# Tuning a minibinder against a DUF5071 protein, swap by swap

The target, a DUF5071 domain-containing protein from Bacillales: MDVRELIPEHKSDFERIEKLKNRDIESIRPIIPELMQWLQDSNWPIAFDVREILLPFNKDLLPHIRYVLNTSDGEWKYFLLTDFVSQLPKETIAELEHELIQITSNPSESDKYSEVDEAAQHILNSLYG

The starting binder, 91 residues long: SQEEKRKRLLENKDDLVEAASNKLEILEKAETPKEKDKLREKKGKKGNISKVQLEKKFSLFSEEEIEEIAKESDELLSAFLKEVIEEKRKQ

Here is the predicted structure of the unmutated complex.
């Protein structure tokens, strides 16, 4: 079965979420980019489950997280930092320190408007504390 | 300061109300990330503010100010503003 058929088709697609939860983790690796798209809005009913499916990939998430942090989508970046990156192991978060410092020191207008700089600072504080 | 933030928000109240209306419409209508992006393009992408951040901004207004805005707002925005009042009362 092609794992791409398990990408959620709407914000309440719990049927596909359950199928994803029952798959071997390595089989869903090819659709990480599509699953990351479902983290754009933590208000979506399946957002929690998508985060739970993705978190075990740990350091393999770093390229995907960096991609999002380089977009101009402040809401996506805000939810990613507050609800997803914050749950990663400290060792993994530490590999994002440069990107987080850039956001706090040189935030775009979109970053400031969506409080992405404040979210990044909160994560940095957790690393230093 | 929070008082400076409040003054700026009051001077730009119509912009904040428009941003809230656009965001709540997107949350209501979008079923996928692609639909969300499409709706944002239609509404103008200036400021990708979250519902939580809108709540924080409206919380700087008094309950009377929020109620005045709610009275002139559609059903979605009025419901959101009532949630803001309830959250303020918990503080």
């Amino acid at each position: 079965m092609d794992v791409r058929e398990l990408i959620p088709e709407h914000k309440s697609d719990f049927e596909r979420i359950e199928k994803l939860k029952n798959r071997d983790i390595e089989s869903i690796r090819p659709i990480i980019p599509e699953l990351m798209q479902w983290l754009q809005d933590s208000n979506w009913p399946i957002a929690f489950d998508v985060r739970e499916i993705l978190l075990p990939f740990n350091k393999d998430l770093l390229p995907h997280i960096r991609y999002v942090l380089n977009t101009s989508d402040g809401e996506w970046k805000y939810f990613l930092l507050t609800d997803f990156v914050s749950q990663l192991p400290k060792e993994t978060i530490a590999e994002l320190e440069h990107e987080l410092i850039q956001i706090t020191s040189n935030p775009s207008e979109s970053d400031k408007y969506s409080e992405v700089d404040e979210a990044a600072q909160h994560i940095l504080n957790s690393l230093y504390g | 300061s929070q008082e400076e933030k409040r003054k700026r928000l009051l001077e730009n109240k119509d912009d904040l109300v428009e941003a809230a209306s656009n965001k709540l419409e997107i949350l209501e209508k979008a079923e996928t990330p692609k639909e969300k992006d499409k709706l944002r393009e239609k509404k103008g992408k200036k400021g990708n503010i979250s519902k939580v951040q809108l709540e924080k901004k409206f919380s700087l207004f008094s309950e009377e100010e929020i109620e005045e805005i709610a009275k002139e707002s559609d059903e979605l925005l009025s419901a959101f503003l009532k949630e803001v009042i309830e959250e303020k009362r918990k503080q």

The site has aromatic patches (target W38 and W44, Y78 and F79, Y113), several acids (D41, D73, E75, E115) and a loop carrying K11. The binder meets it with its first three helices and the loops between them. All structures and binding outcomes here are computed, and none has been checked by experiment. Each step starts from the best design so far, the incumbent, and is judged against it.

## 1. D37->Q

D37->Q, when placed in the incumbent, leaves predicted binding about where it was. The helix 2 aspartate sits near a like charge, target D73, whereas glutamine hydrogen-bonds to D73 and target Q40. That looks friendlier but yields no clear gain, so the starting design stays.

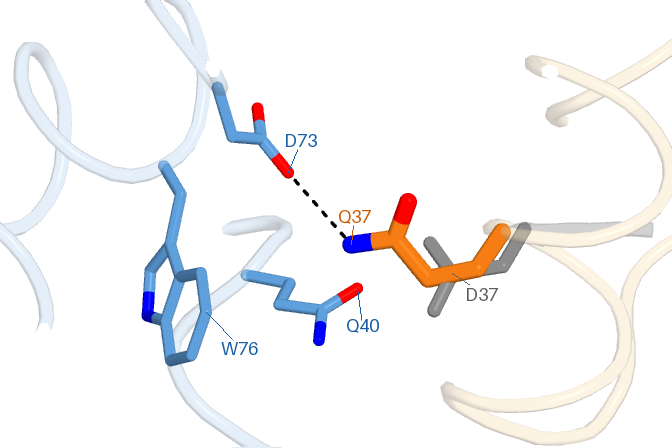
D37->Q near target Q40, D73 and W76, with the old side chain gray, the new one orange and the target's residues blue. In every panel, a dashed line is a polar contact in that particular model; the text goes by what most predictions agree on, which may be fewer bonds.

## 2. L27->D + K42->E + K56->R

For the binder carrying L27->D + K42->E + K56->R, predicted association is favored over the incumbent. Position 27 in helix 1 keeps its backbone hydrogen bond to target K11 but now puts an acid near target D41. Position 42 has no lasting target contact, and R56 in helix 3 inherits the salt bridge to target E115. These contacts don't explain the gain, but all three swaps carry forward.

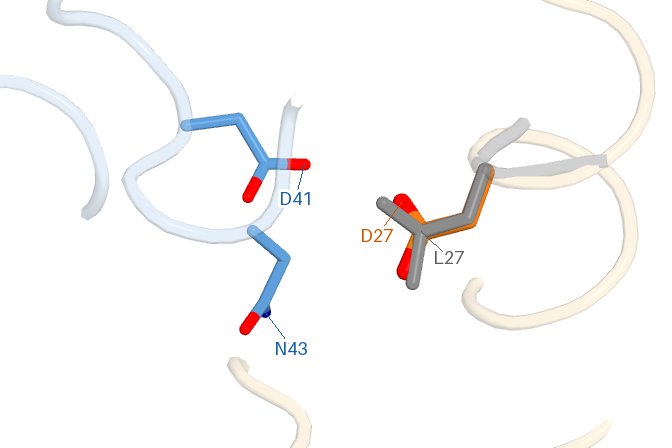
L27->D beside target D41 and N43.

## 3. E31->K

Were the binder to take on E31->K, the predicted result would be little change in binding. This loop glutamate packs against target K11 and bonds to it backbone to backbone, while lysine only grazes the area. New contacts from binder S50 to target F79 and binder R56 to target Y78 may compensate. E31 stays.

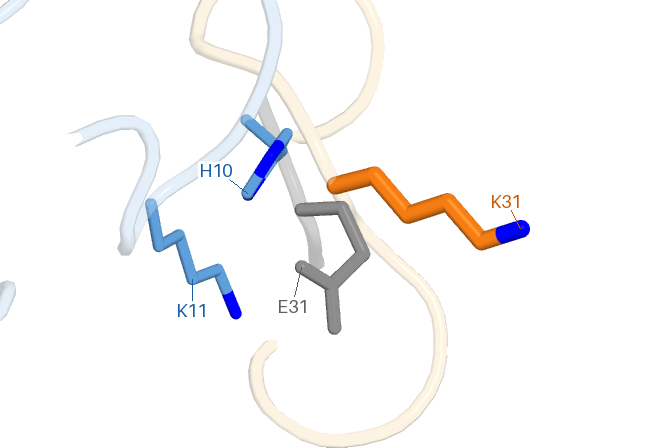
E31->K beside target H10 and K11.

## 4. K23->R + P33->M

Here is the call for K23->R + P33->M: predicted binding is sharply down, with no reliable docked arrangement. K23 in helix 1 normally pairs with target E75, and helix 2's P33 rests on target Q37, W38 and W44. Arginine keeps the charge, so I suspect the loss of proline's compact, rigid ring, though the swaps aren't tested separately. Both are dropped.

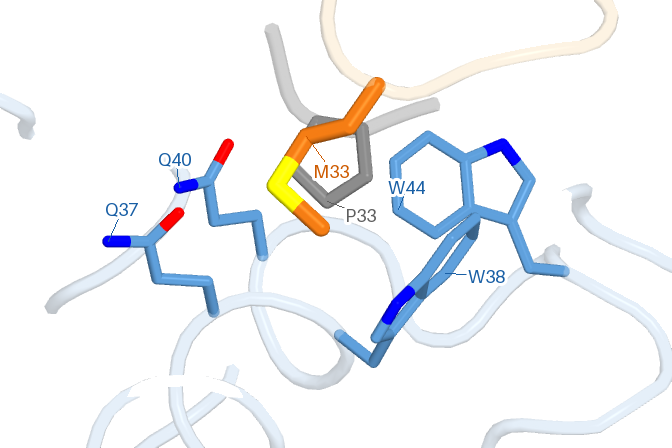
P33->M among target Q37, W38, Q40 and W44.

## 5. R56->K + K82->E + I85->L

With R56->K + K82->E + I85->L, the binder is expected to bind about as tightly. Lysine only brushes target Y78 and E115, where arginine makes a salt bridge to E115. The two helix 5 positions have no stable target contact before or after. The incumbent stands.

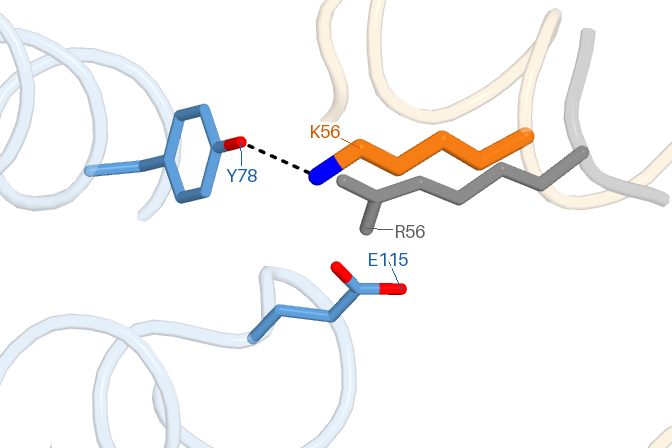
R56->K near target Y78 and E115.

## 6. D27->L + R56->K

D27->L + R56->K shifts predicted binding unfavorably. Leucine keeps the backbone bond to target K11, but K56 misses target E115, and binder Q53 loses its bond to the backbone of target Y113. Since R56->K is tolerated in step 5, aspartate at 27 may be helping, although its contacts don't show how. D27 and R56 remain.

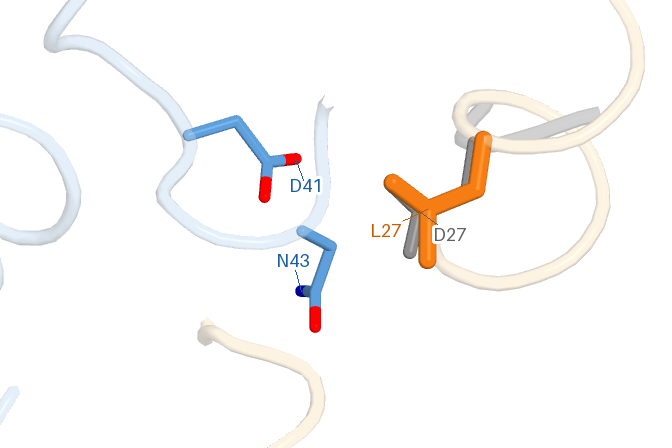
D27->L beside target D41 and N43.

## 7. E28->D + D37->Q + R56->K

For the binder carrying E28->D + D37->Q + R56->K, predicted association is on par with the incumbent. Either acid at 28 in helix 1 merely skims target K11. Binder Q37 packs on target Q40, and this time K56 holds the bridge to target E115. None of the swaps is kept.

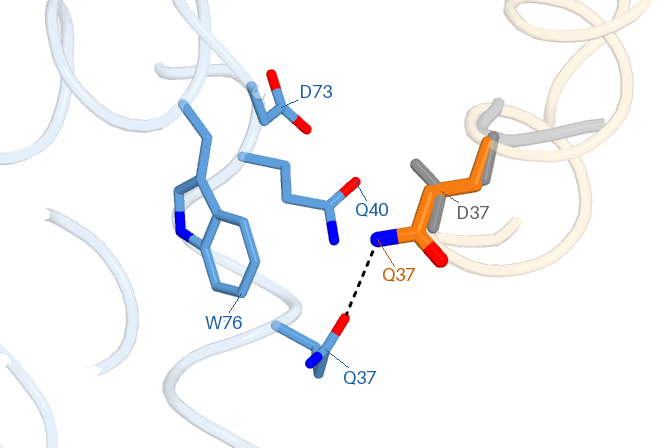
Binder D37->Q near target Q37, Q40, D73 and W76.

## 8. E31->K + V52->S + Q53->E

Were the binder to take on E31->K + V52->S + Q53->E, the predicted result would be a large loss of binding, leaving no trustworthy model of the complex. E31->K alone is neutral, which points toward the helix 3 swaps or the combination. V52 has no regular target contact, but Q53 bonds to the backbone of target Y113 and S114 and packs on E115. An acid there plausibly repels E115. The set is discarded.

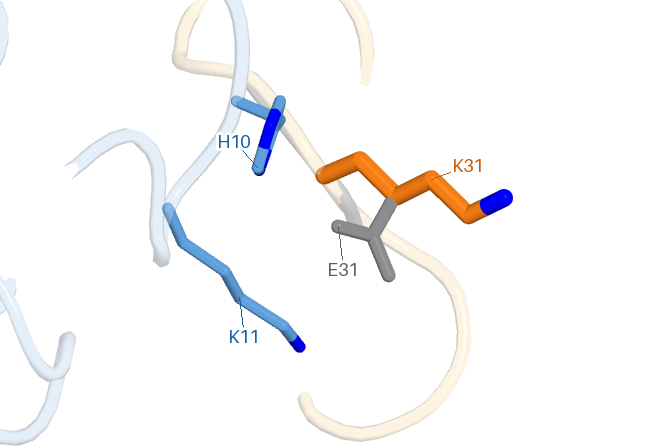
E31->K next to target H10 and K11.

## 9. E31->L + I49->A

The call for E31->L + I49->A is that predicted binding falls steeply, and the binder's placement becomes uncertain. Loop residue I49 packs on target Y113, and alanine would cover much less of that ring. That is a likely cause, but leucine could also disturb position 31's hold on target K11. Neither swap survives.

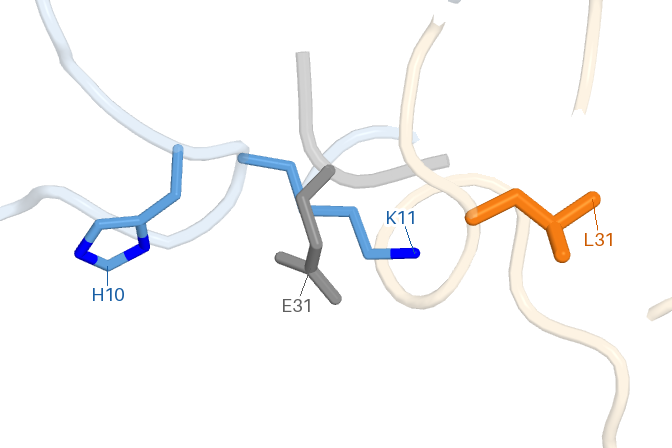
E31->L overlaid on the earlier design's pose, beside target H10 and K11.

## 10. E31->N

With E31->N, the binder is expected to bind about as tightly. Asparagine gives up the packing on target K11 but preserves the backbone-to-backbone bond. Along with step 3, this suggests that position 31 needs no negative charge. The incumbent is unchanged.

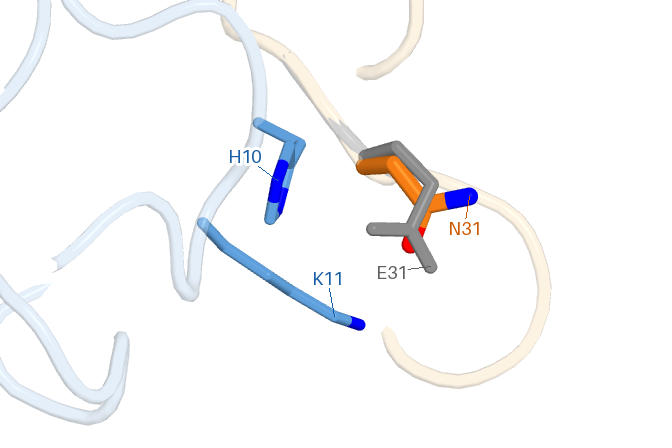
E31->N beside target H10 and K11.

## 11. P33->D + K36->T

P33->D + K36->T shifts predicted binding strongly for the worse, and no dependable pose emerges. In helix 2, K36 packs on target W44, bonds to the backbone of Q40 and pairs with D41 and E75. Threonine is probably too short for that, and aspartate at 33 would press a charge against the target's tryptophans. Either could be responsible, and both are dropped.

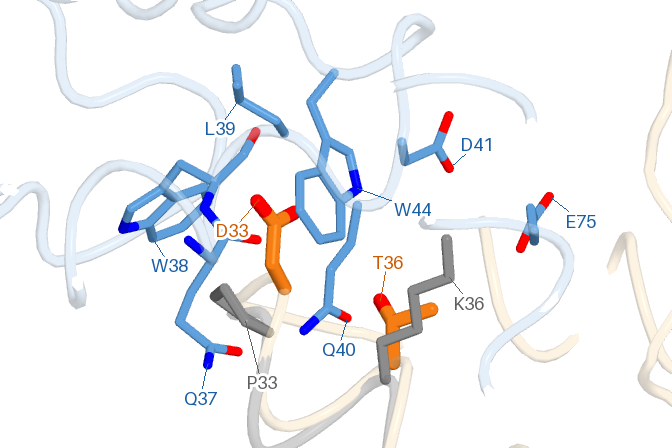
P33->D + K36->T overlaid on the earlier design's pose, near target W38, Q40, D41, W44 and E75.

## 12. Q53->N

For the binder carrying Q53->N, predicted association is favored over the incumbent. The shorter amide trades bonds to the backbone of target Y113 and S114 for one to E115, while still packing on S114 and E115. Elsewhere, binder K5 pairs with target E118, binder S50 packs on target F79, and binder R56 bonds to target Y78. A smaller residue may let the surrounding surface settle better. N53 joins the incumbent.

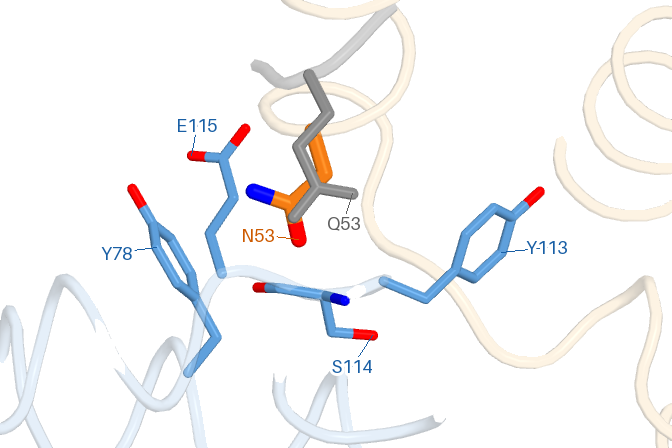
Q53->N among target Y78, Y113, S114 and E115.

## 13. R40->K + I49->L + R56->Y

Were the binder to take on R40->K + I49->L + R56->Y, the predicted result would be a loss of binding. K40 in helix 2 keeps the bridge to target D73 and adds E75, and L49 still packs on target Y113. Tyrosine at 56, however, gives up arginine's links to target Y78 and E115, and binder N53 loses its bond to E115. The missing positive charge is my best guess. Nothing carries forward.

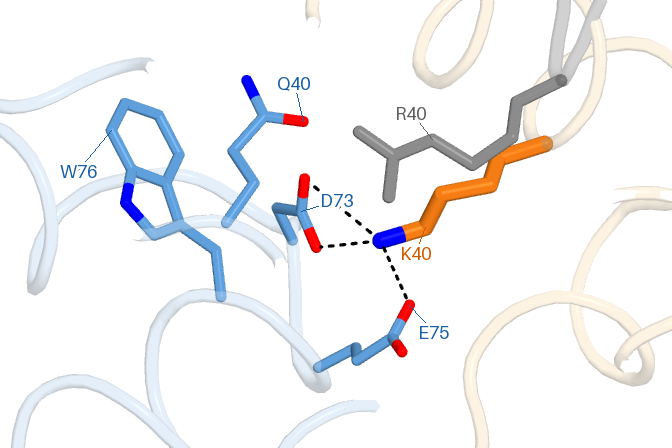
R40->K near target Q40, D73, E75 and W76.

## 14. D37->E

Here is the call for D37->E: predicted binding is down. Glutamate gains a hydrogen bond to target Q40, but binder N53 loses its bond to target E115. The similarly sized glutamine is neutral in step 1, so a charge on this longer side chain may suit the acidic surroundings poorly. D37 stays.

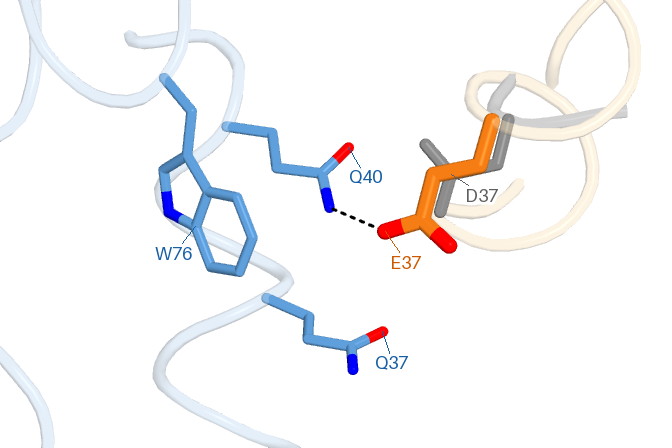
Binder D37->E near target Q37, Q40 and W76.

## 15. N48->T

With N48->T, the binder is expected to bind less tightly. This loop asparagine lightly touches target S72 through E75 and S114, while threonine reaches only E75 and S114. Binder K5 also loses its bridge to target E118. Asparagine adopts turn conformations that branched threonine resists, so loop shape may be the issue. N48 is retained.

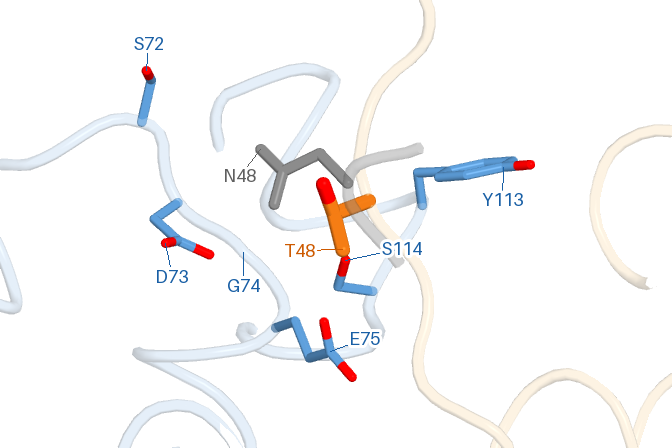
N48->T near target S72, D73, G74, E75, Y113 and S114.

## 16. L16->I + E28->H

L16->I + E28->H moves predicted binding in the unfavorable direction. In helix 1, position 16 loses a glancing contact with target Y113, and position 28 still just grazes target K11. Binder N53's bond to target E115 disappears, while binder K36 gains a bridge to target D41. These small shifts offer no clear explanation. The incumbent holds.

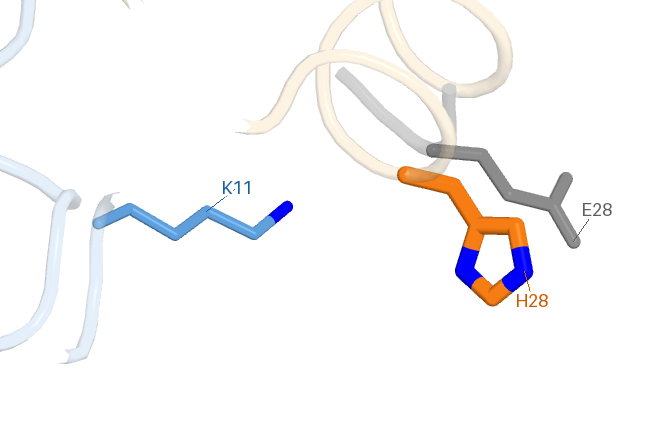
E28->H beside target K11.

## 17. K36->H + D37->N

For the binder carrying K36->H + D37->N, predicted association beats the incumbent. Histidine gives up lysine's salt bridge to target E75 but still packs on W44 and hydrogen-bonds to Q40. Asparagine removes the like charge near target D73 and also bonds to Q40. A ring against tryptophan and a neutral amide near an acid both make chemical sense, though their contributions can't be separated. Both are kept.

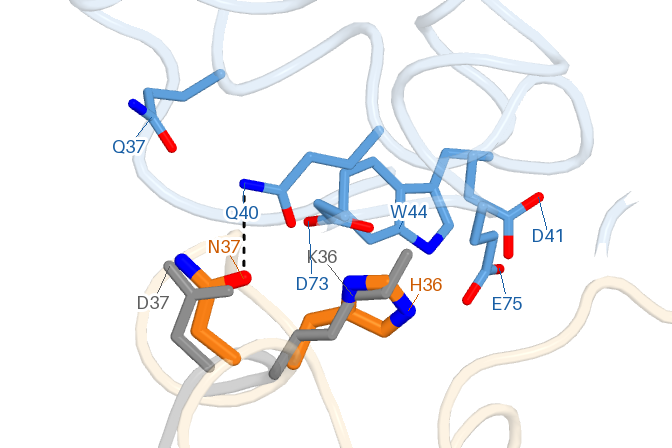
K36->H + D37->N among target Q40, D41, W44, D73 and E75.

## 18. V52->T + N53->V + L76->E

Were the binder to take on V52->T + N53->V + L76->E, the predicted result would be improved binding. T52 packs on target Y78 and F79, which valine only brushes. V53 extends its position's packing from target S114 to Y78 and E115. Binder R56 trades its bond to target Y78 for a bridge to E118, and binder K57 pairs with target E115. Position 76 in helix 5 makes no lasting target contact. A snugger helix 3 is the likely explanation, and all three swaps carry forward.

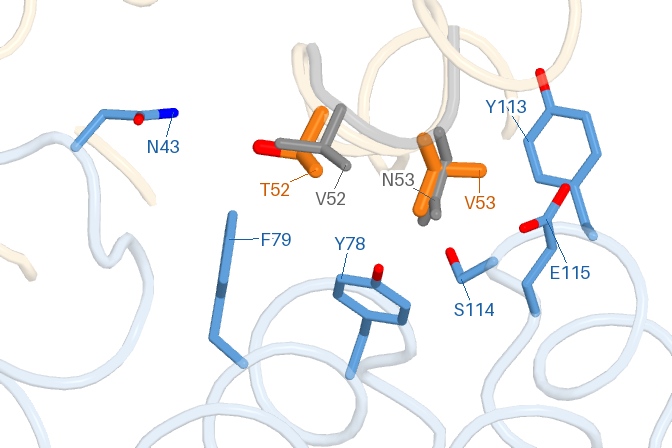
V52->T + N53->V near target Y78, F79, Y113, S114 and E115.

## What this target wants from a binder

The best design overall comes from step 18: SQEEKRKRLLENKDDLVEAASNKLEIDEKAETPKEHNKLREEKGKKGNISKTVLERKFSLFSEEEIEEIAKESDEELSAFLKEVIEEKRKQ

It carries L27->D + K36->H + D37->N + K42->E + V52->T + Q53->V + K56->R + L76->E. Its predicted binding is far better than the starting design's, and its interface is modelled with confidence.

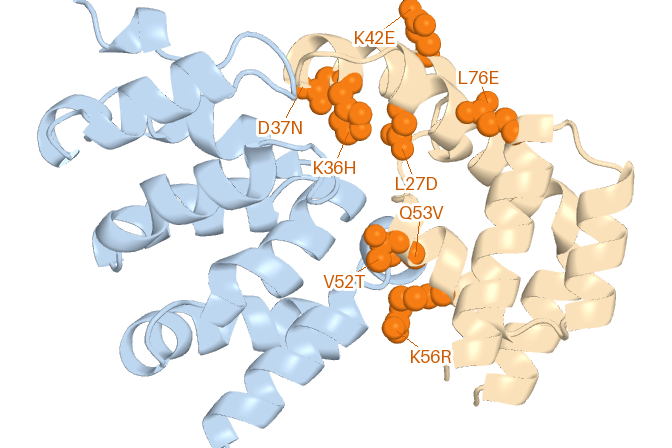
The final complex, with the target pale blue, the binder pale orange and side chains that differ from the start as orange spheres.

The predictions favor close packing on the target's aromatics. Binder P33 and H36 cover the patch around target W44, binder I49 lies on target Y113, and binder S50, T52 and V53 line the surface around target Y78 and F79. Position 53 does well with a compact, uncharged side chain, and position 37 with a neutral amide facing target Q40.

They also favor positive charges opposite the target's acids: binder K23 and R40 around target D41, D73 and E75, and binder K5, R56 and K57 around target E115 and E118. Target K11 is held largely through the backbone of binder D27, A30 and E31, with lysine or asparagine tolerated at 31.

On the binder, the predictions argue against glutamate at 37 and threonine in place of N48. Replacing P33, shrinking I49, putting threonine at 36 or an acid at 53, and removing the charge at 56 also look risky, although each is seen only alongside other swaps.